The target was the HTH-type transcriptional repressor Sco4008 C-terminal domain-containing protein from Streptomyces.

Target sequence: MIDRVLDVGAETVPFDAEDIPGVAGQIFDNLIAHPDLMRLLSWKLLERPGATDQEVATYTAKTTAVAAAQEQGRVEPELGPEDLVAFVLALTQAWFSLTGGMSPTSGSDPWSTRRLARHRDAVVDAVRQITTPHR

Starting minibinder sequence: MTRAERREKARRIREILADDNDFDPELIDEMRRALRALENGDPGAVEPLRRFIEAATDEIPKYV

Predicted complex (target, then binder):
């Protein structure tokens, strides 16, 4: 059996419910550095919308960790764990789906190093806002 | 699968196999051969491509 198909230089992103904003930043960095990941995510959405057993297990581990952190008061409990994980992933990917429409009006290159760094900070900050307990 | 459906599926998979990719080089060579065979109507090309895409999809959660 093939041990792995992707020969990436990117590090895996262990899900750390104690630092979900940091996880989001690492995911964004992977997506920028490894365009194949975004191409595969797009293909999967169009061709294979169902999840494999391994995908289910991995995302279940993430939602279980979020639920535990919510019960401990370390993560905002208002969103269900599945919704929270889904929103985090969506925030890390949004720039790839929207920037074609924004480039001419912004007056700057949406893919420049500076603009990407500013966007990364915004993703991390948004994730912090939805994961930090409001009380 | 019709000829048009085979060509469209091959086109979408070819986009995944773009030059700047993170796939194992030996596997990518095999998949490019399978894509050409699929476009030419070889029914034996379907299963290798399916296995490749499923394996790649299983690895995505490691990085996102």

All structures and binding outcomes described here were computed predictions, not measurements.

The first candidate, I16A with I53P, came out behind the starting design in the prediction. Binder Ile16 and Ile53 had both packed against target Trp43, and the variant could not be placed reliably. Alanine offers less nonpolar surface, and proline may have disturbed the third helix.

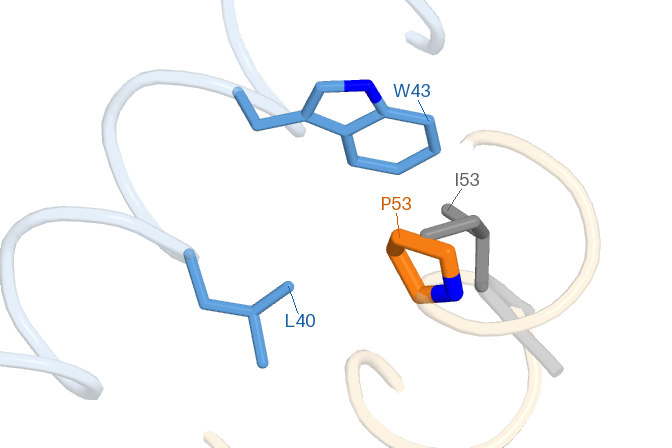
I53P near target Leu40 and Trp43, with the old side chain gray, the new one orange and target residues blue. These views use one predicted model apiece and draw its polar contacts as dashes; the text counts only contacts that most of the models share.

F23Y with A56G was also computed to be unfavorable. Binder Phe23, in a loop, had rested on target Val5, Leu6 and Leu40, and Ala56 on target Leu40. No dependable pose emerged, possibly because a hydroxyl entered a nonpolar patch or glycine loosened the third helix.

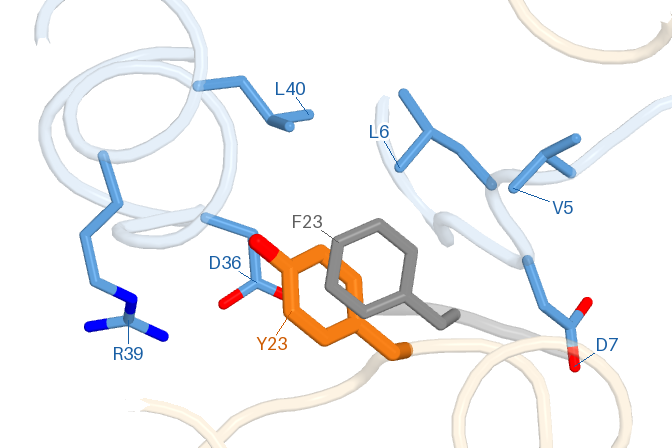
F23Y overlaid on the earlier pose, near target Val5, Leu6 and Leu40.

R12Q with I53L produced a large predicted gain. In the first helix, Arg12's salt bridge to target Glu47 gave way to Gln12 packing on target Trp43. Leu53 kept the Trp43 contact and also reached target Glu47 and Pro49. The pose shifted, bringing binder Lys9 onto the tryptophan and pairing binder Glu15 with target Arg39, while binder Ile16 moved to target Asp36. Fuller packing around the indole ring may explain the gain, though neither swap was isolated. Both were carried forward in the running best.

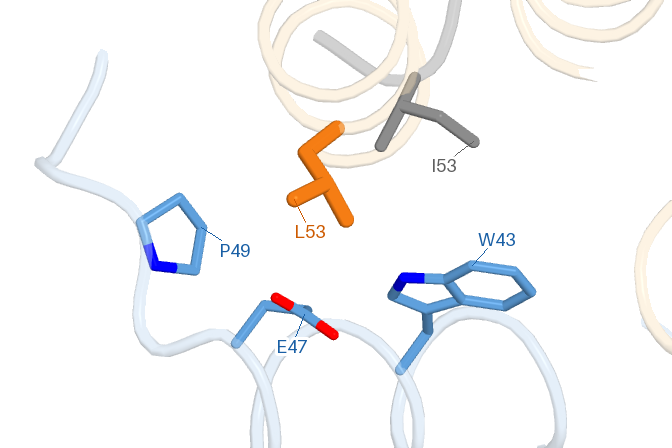
I53L beside target Trp43, Glu47 and Pro49.

The calculation disfavored E15I with I60F. Ile15 still touched target Arg39 but could not form the salt bridge, and binder Asp19 lost its own bridge to that arginine. In the third helix, Phe60 kept target Leu41 but traded Leu40 for Leu31 and Leu37. The new nonpolar contacts apparently did not make up for those lost.

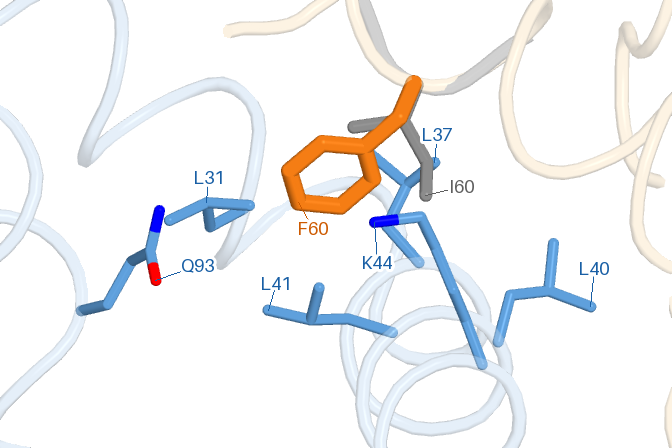
I60F among target Leu31, Leu37, Leu40 and Leu41.

Q12Y with K62S was expected to hurt considerably. Tyr12 lay against target Trp43 and Leu46, while Ser62 exchanged lysine's contact with target Ala10 for Thr12 and a backbone hydrogen bond to Val13. The binder shifted, losing its Lys9 contact with target Trp43 and its Glu15 bridge to target Arg39, which may have outweighed the additions.

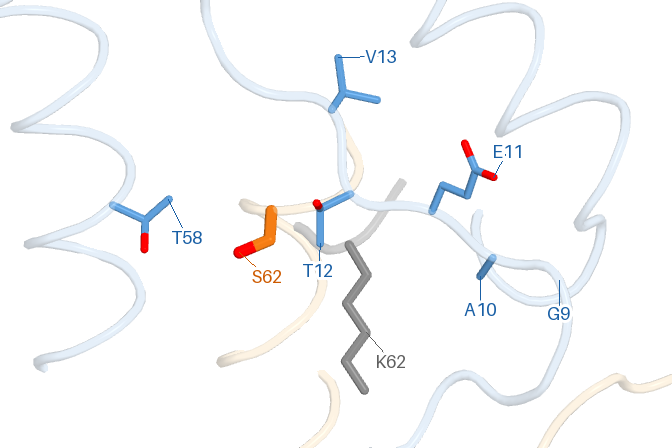
K62S beside target Ala10, Thr12 and Val13.

A large predicted loss followed F23L with D58E. Binder Phe23 had packed on target Asp36, Leu37 and Leu40, and Asp58 in the third helix had hydrogen-bonded to target Thr52. The variant had no convincing placement. Leucine may have underfilled the ring's site, or the longer glutamate may have missed the threonine.

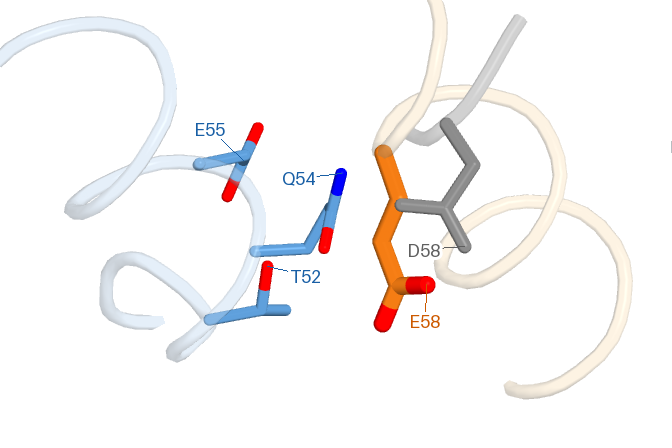
D58E near target Thr52, Gln54 and Glu55.

D19F with F23N came out far behind in the prediction. In the binder's loop, Phe19 gave up aspartate's salt bridge to target Arg39 and spread across target Asp36, Arg39, Leu40 and Trp43. Small, polar Asn23 left the former ring site and only grazed target Arg4 and Asp7. The pose moved, and the new ring apparently did not compensate for the old one.

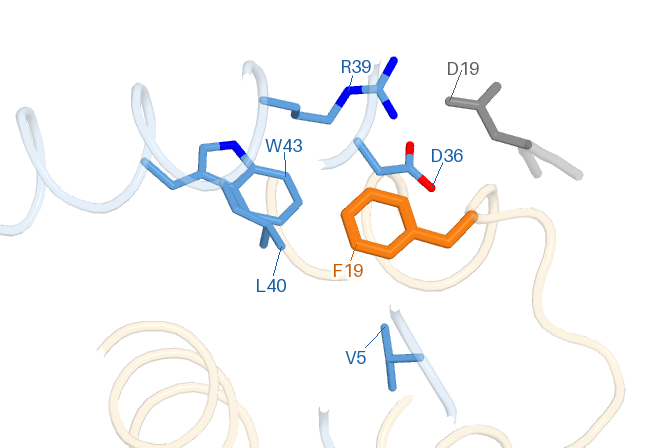
D19F near target Asp36, Arg39, Leu40 and Trp43, with the old binder overlaid on the new pose.

F52W with P61Y, both in the third helix, was strongly disfavored by the calculation. Binder Phe52 had contacted target Leu40 and Trp43, while Pro61 had touched target Thr58 and made a backbone hydrogen bond with Val13. The variant's position was unresolved, perhaps because the larger rings crowded the interface.

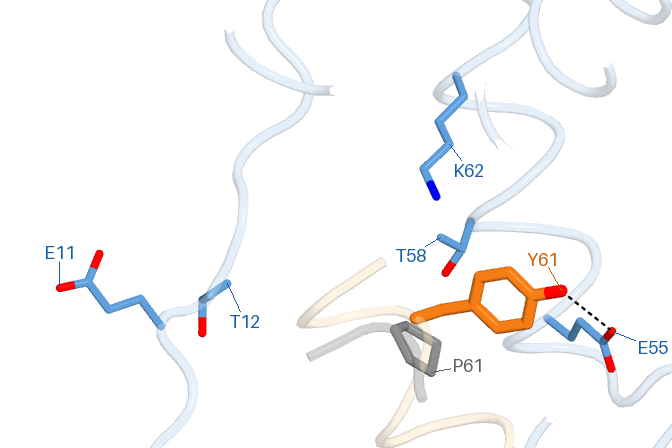
P61Y near target Thr12, Glu55 and Thr58.

R3E with I13K, both in the first helix, was computed to be highly unfavorable. Binder Arg3 had no persistent target contact, whereas Ile13 had packed on target Trp43. No reliable complex emerged. Putting a charge in that nonpolar contact was a plausible cause, although the reversal at position 3 could have contributed.

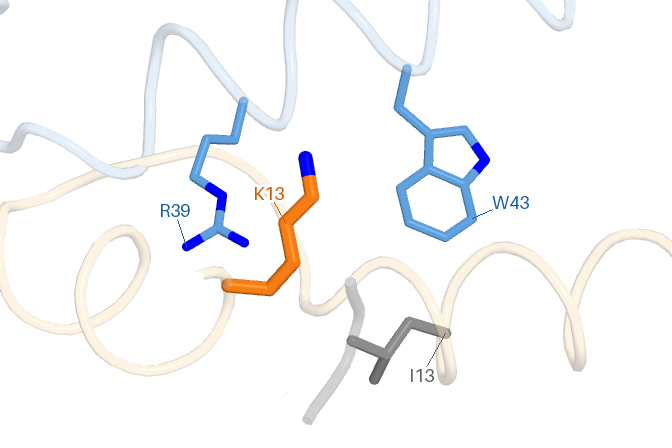
I13K overlaid on the earlier pose, near target Arg39 and Trp43.

For I16W with D19K, the predicted loss was again large. Binder Ile16 and Asp19 had both met target Asp36 and Arg39, and the variant could not be positioned with confidence. Tryptophan may have been too bulky, and lysine, although complementary to the aspartate, would repel the arginine.

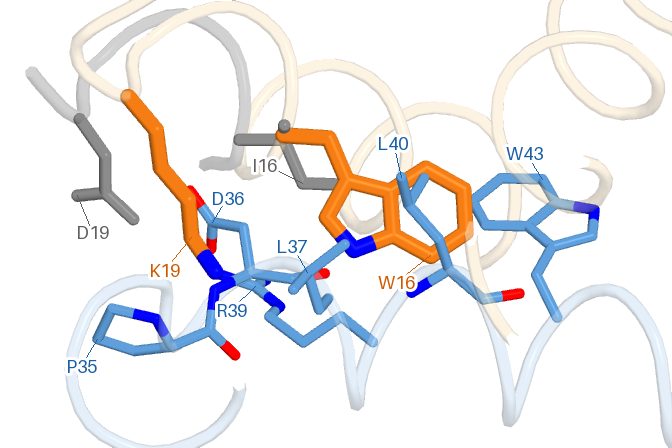
I16W and D19K overlaid on the earlier pose, near target Asp36, Arg39 and Leu40.

F23I with Y63F was expected to hurt substantially. Ile23 left target Asp36, Leu37 and Leu40 and merely brushed Val5 and Leu6. Phe63 kept the backbone hydrogen bond to target Asn30 but moved from His34 and Leu37 to Ala10 and Thr12. In the shifted pose, binder Lys9, Gln12 and Ile13 all left target Trp43, a likely source of the penalty.

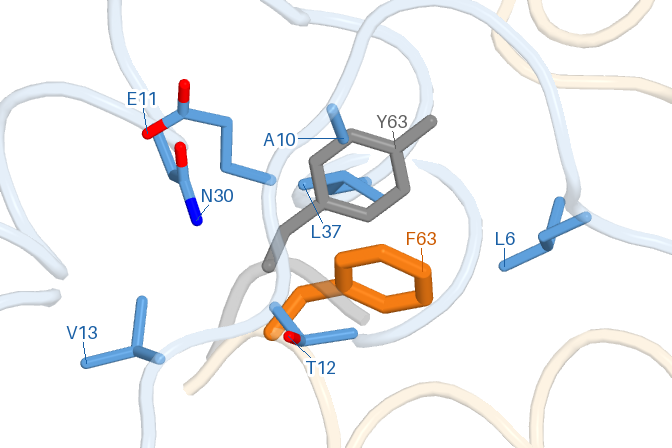
Y63F near target Ala10, Thr12, Asn30 and Leu37.

D19H with D58N was favored by the calculation. Binder Asp19 had bridged to target Arg39 but sat close to the like charge of target Asp36. His19 gave up the bridge and hydrogen-bonded to that aspartate, as did binder Asn21. Asn58 preserved the hydrogen bond to target Thr52 and added a backbone hydrogen bond with target Gln54. Relieved repulsion and extra polar contacts plausibly contributed, and the running best took on both swaps.

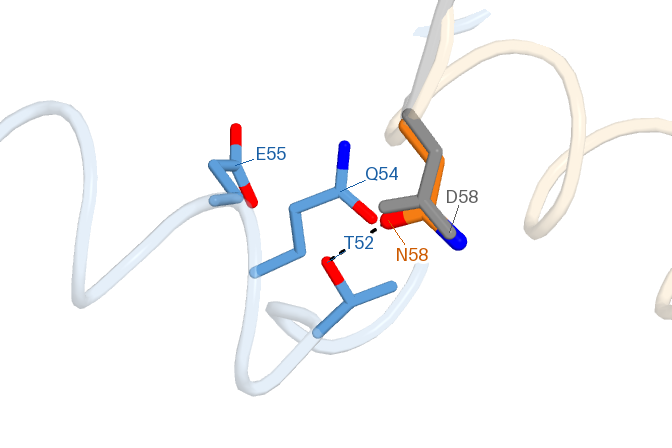
D58N beside target Thr52, Gln54 and Glu55.

F52W with V64Y fell far behind the running best in the prediction. Binder Phe52 had packed on target Leu40 and Trp43, and the terminal Val64 on target Ile27 and Leu31. As with the earlier Trp52 candidate, no trustworthy pose was found, suggesting limited room at position 52 without clearing Tyr64.

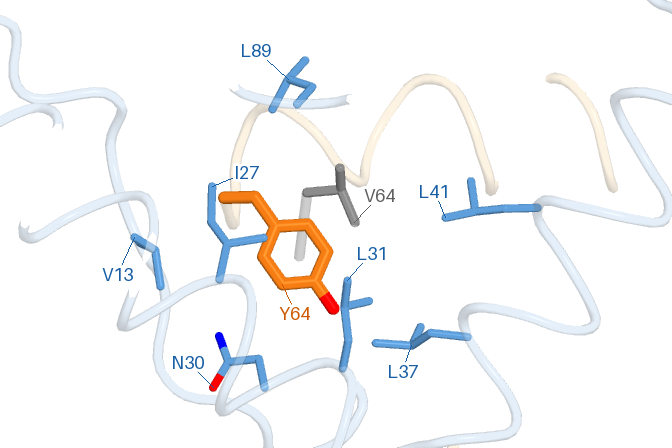
V64Y near target Ile27, Leu31 and Leu89.

Y63R with V64I gave a predicted loss. Arg63 retained the backbone hydrogen bond to target Asn30 and contact with Leu37, but lost tyrosine's packing on Asn30 and His34. Ile64 kept target Ile27 and exchanged Leu31 for Leu89. A flexible, charged chain may have covered this surface less well than the ring.

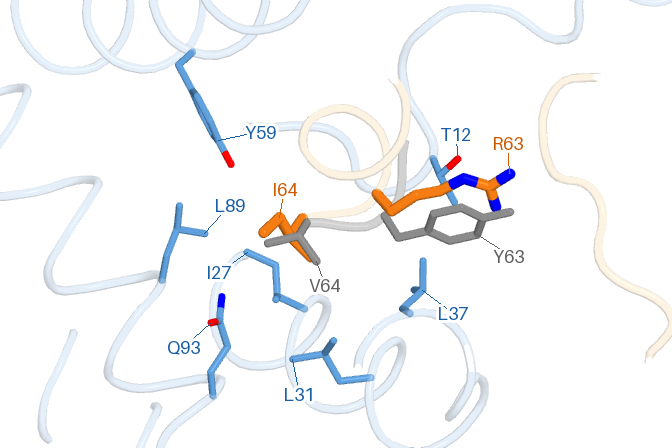
Y63R and V64I near target Ile27, Leu31, Leu37 and Leu89.

The calculation strongly disfavored I13F with V64F. Unlike isoleucine, Phe13 held no lasting contact with the target. Phe64 left target Ile27 and packed on Leu31, Leu41 and Gln93. The pose shifted and binder Lys9 and Gln12 also came off target Trp43, so the added bulk may have dislodged the first helix.

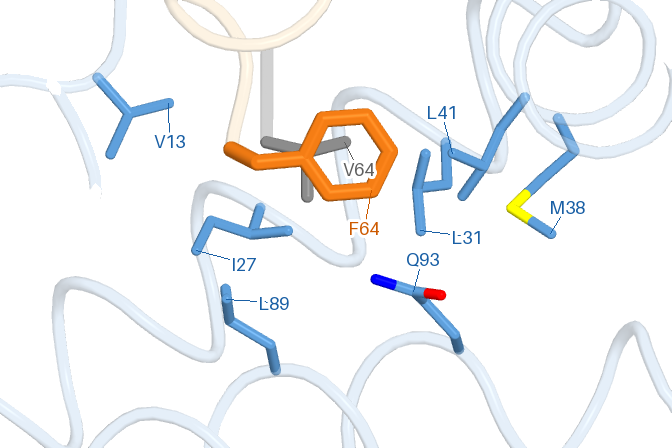
V64F among target Ile27, Leu31, Leu41 and Gln93.

I16V with V64Q came out ahead in the prediction. The smaller Val16 maintained contact with target Asp36 and Arg39, while Gln64 left target Ile27 and Leu31 for Leu89. Binder Gln12, Leu27 and Met31 gained contacts with target Arg39, Leu40 and Trp43, respectively, although binder Glu15 lost its salt bridge and Lys9 left the tryptophan. Trimming position 16 may have let the second helix settle closer, but the contacts did not single out either swap. This candidate became the running best.

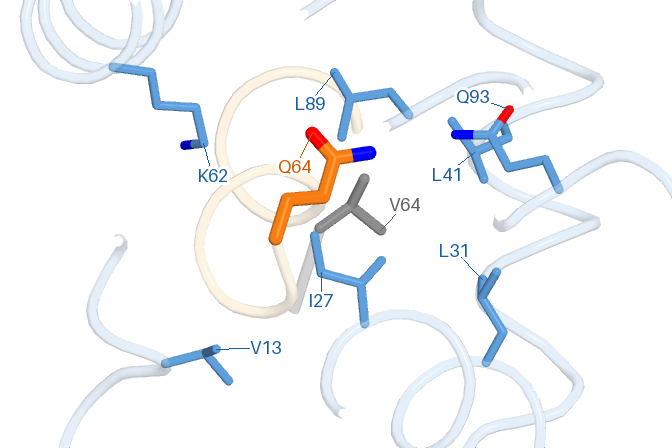
V64Q near target Ile27, Leu31 and Leu89.

F23Y with E54D was computed to be markedly unfavorable. Tyr23 kept target Asp36 and Leu40 but lost Leu37, and nearby binder Asn21 lost its hydrogen bond to the aspartate. In the third helix, Glu54 had packed on target Thr52, which the shorter Asp54 scarcely reached. Either the added hydroxyl or the shortened chain could have been responsible.

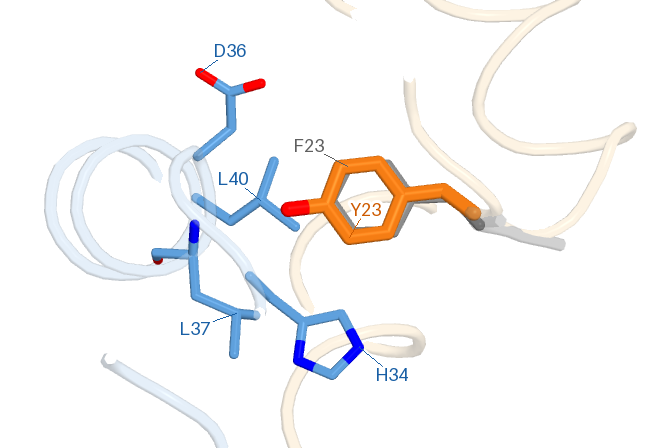
F23Y beside target His34, Asp36, Leu37 and Leu40.

R50L with E54D brought a large predicted loss. Binder Arg50 had made no consistent target contact, Glu54 had touched target Thr52, and the variant lacked a credible pose. The recurrence of Asp54, a poorer helix former than glutamate, cast suspicion on it, but the contacts alone did not explain so large a drop.

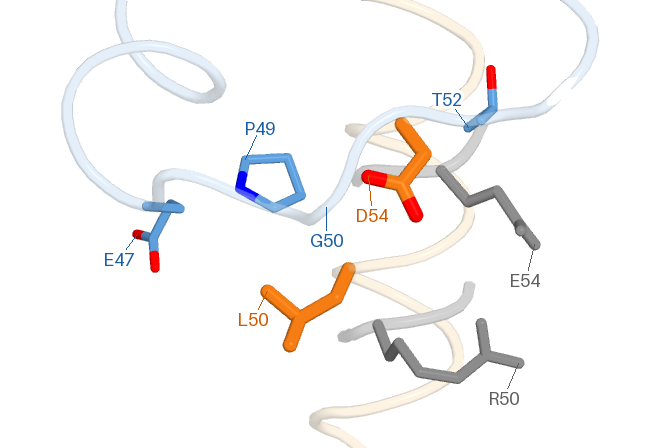
R50L and E54D overlaid on the earlier pose, near target Glu47, Pro49 and Thr52.

I13Y with I60V was expected to hurt badly. Binder Ile13 had packed on target Trp43, and Ile60 on target Leu40, Leu41 and Lys44. No reliable placement remained. Tyrosine may have fitted poorly beside the tryptophan, while valine would fill less of the leucine patch.

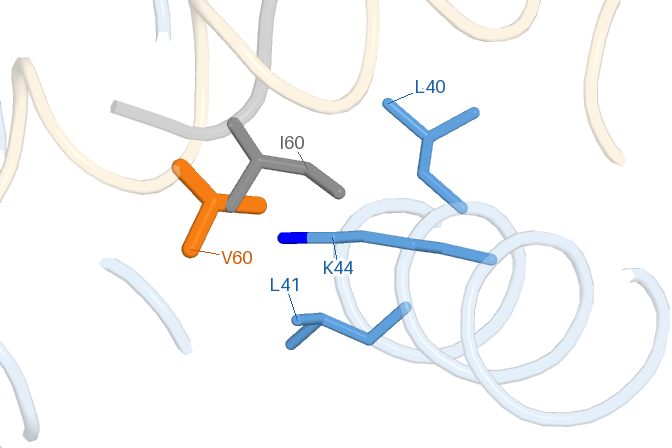
I60V overlaid on the earlier pose, near target Leu40, Leu41 and Lys44.

The best design overall carried R12Q, I16V, D19H, I53L, D58N and V64Q. It came out far ahead of the start in the prediction, with a confidently modelled interface.

Final sequence: MTRAERREKARQIREVLAHDNDFDPELIDEMRRALRALENGDPGAVEPLRRFLEAATNEIPKYQ

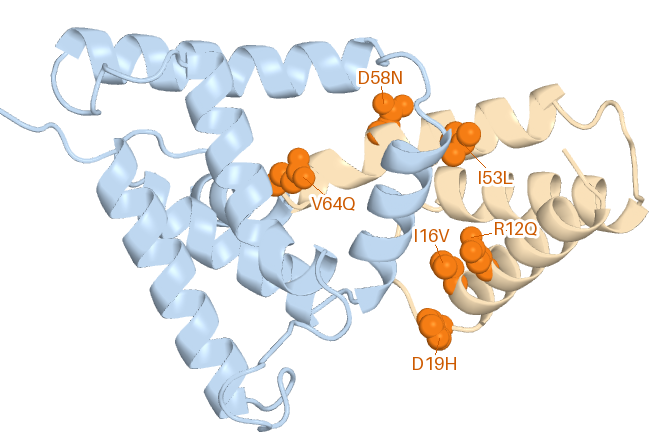
The final complex, with the target pale blue, the binder pale orange and side chains that differ from the start as orange spheres.

The predictions favored close packing around target Trp43, supplied by binder Gln12, which also hydrogen-bonded to it, and by nonpolar Ile13, Met31, Phe52 and Leu53. The target's Leu37, Leu40 and Leu41 patch was best covered by binder Phe23, Leu27 and Ile60, with the Tyr63 ring spanning target Asn30, His34 and Leu37. Target Asp36 suited hydrogen-bond donors at binder positions 19 and 21, with a compact valine at 16. Target Thr52 suited a short amide at binder position 58 and a full-length glutamate at 54, while the terminal position accommodated polar glutamine. Salt bridges to target Arg39 proved dispensable.

Because swaps always came in pairs, individual effects remained inferences. With that limit, the predictions argued against replacing binder Phe23, resizing Ile60, shortening Glu54, placing lysine at 13 or 19, and introducing large aromatic side chains at 12, 13, 16 or 64, or tryptophan at 52.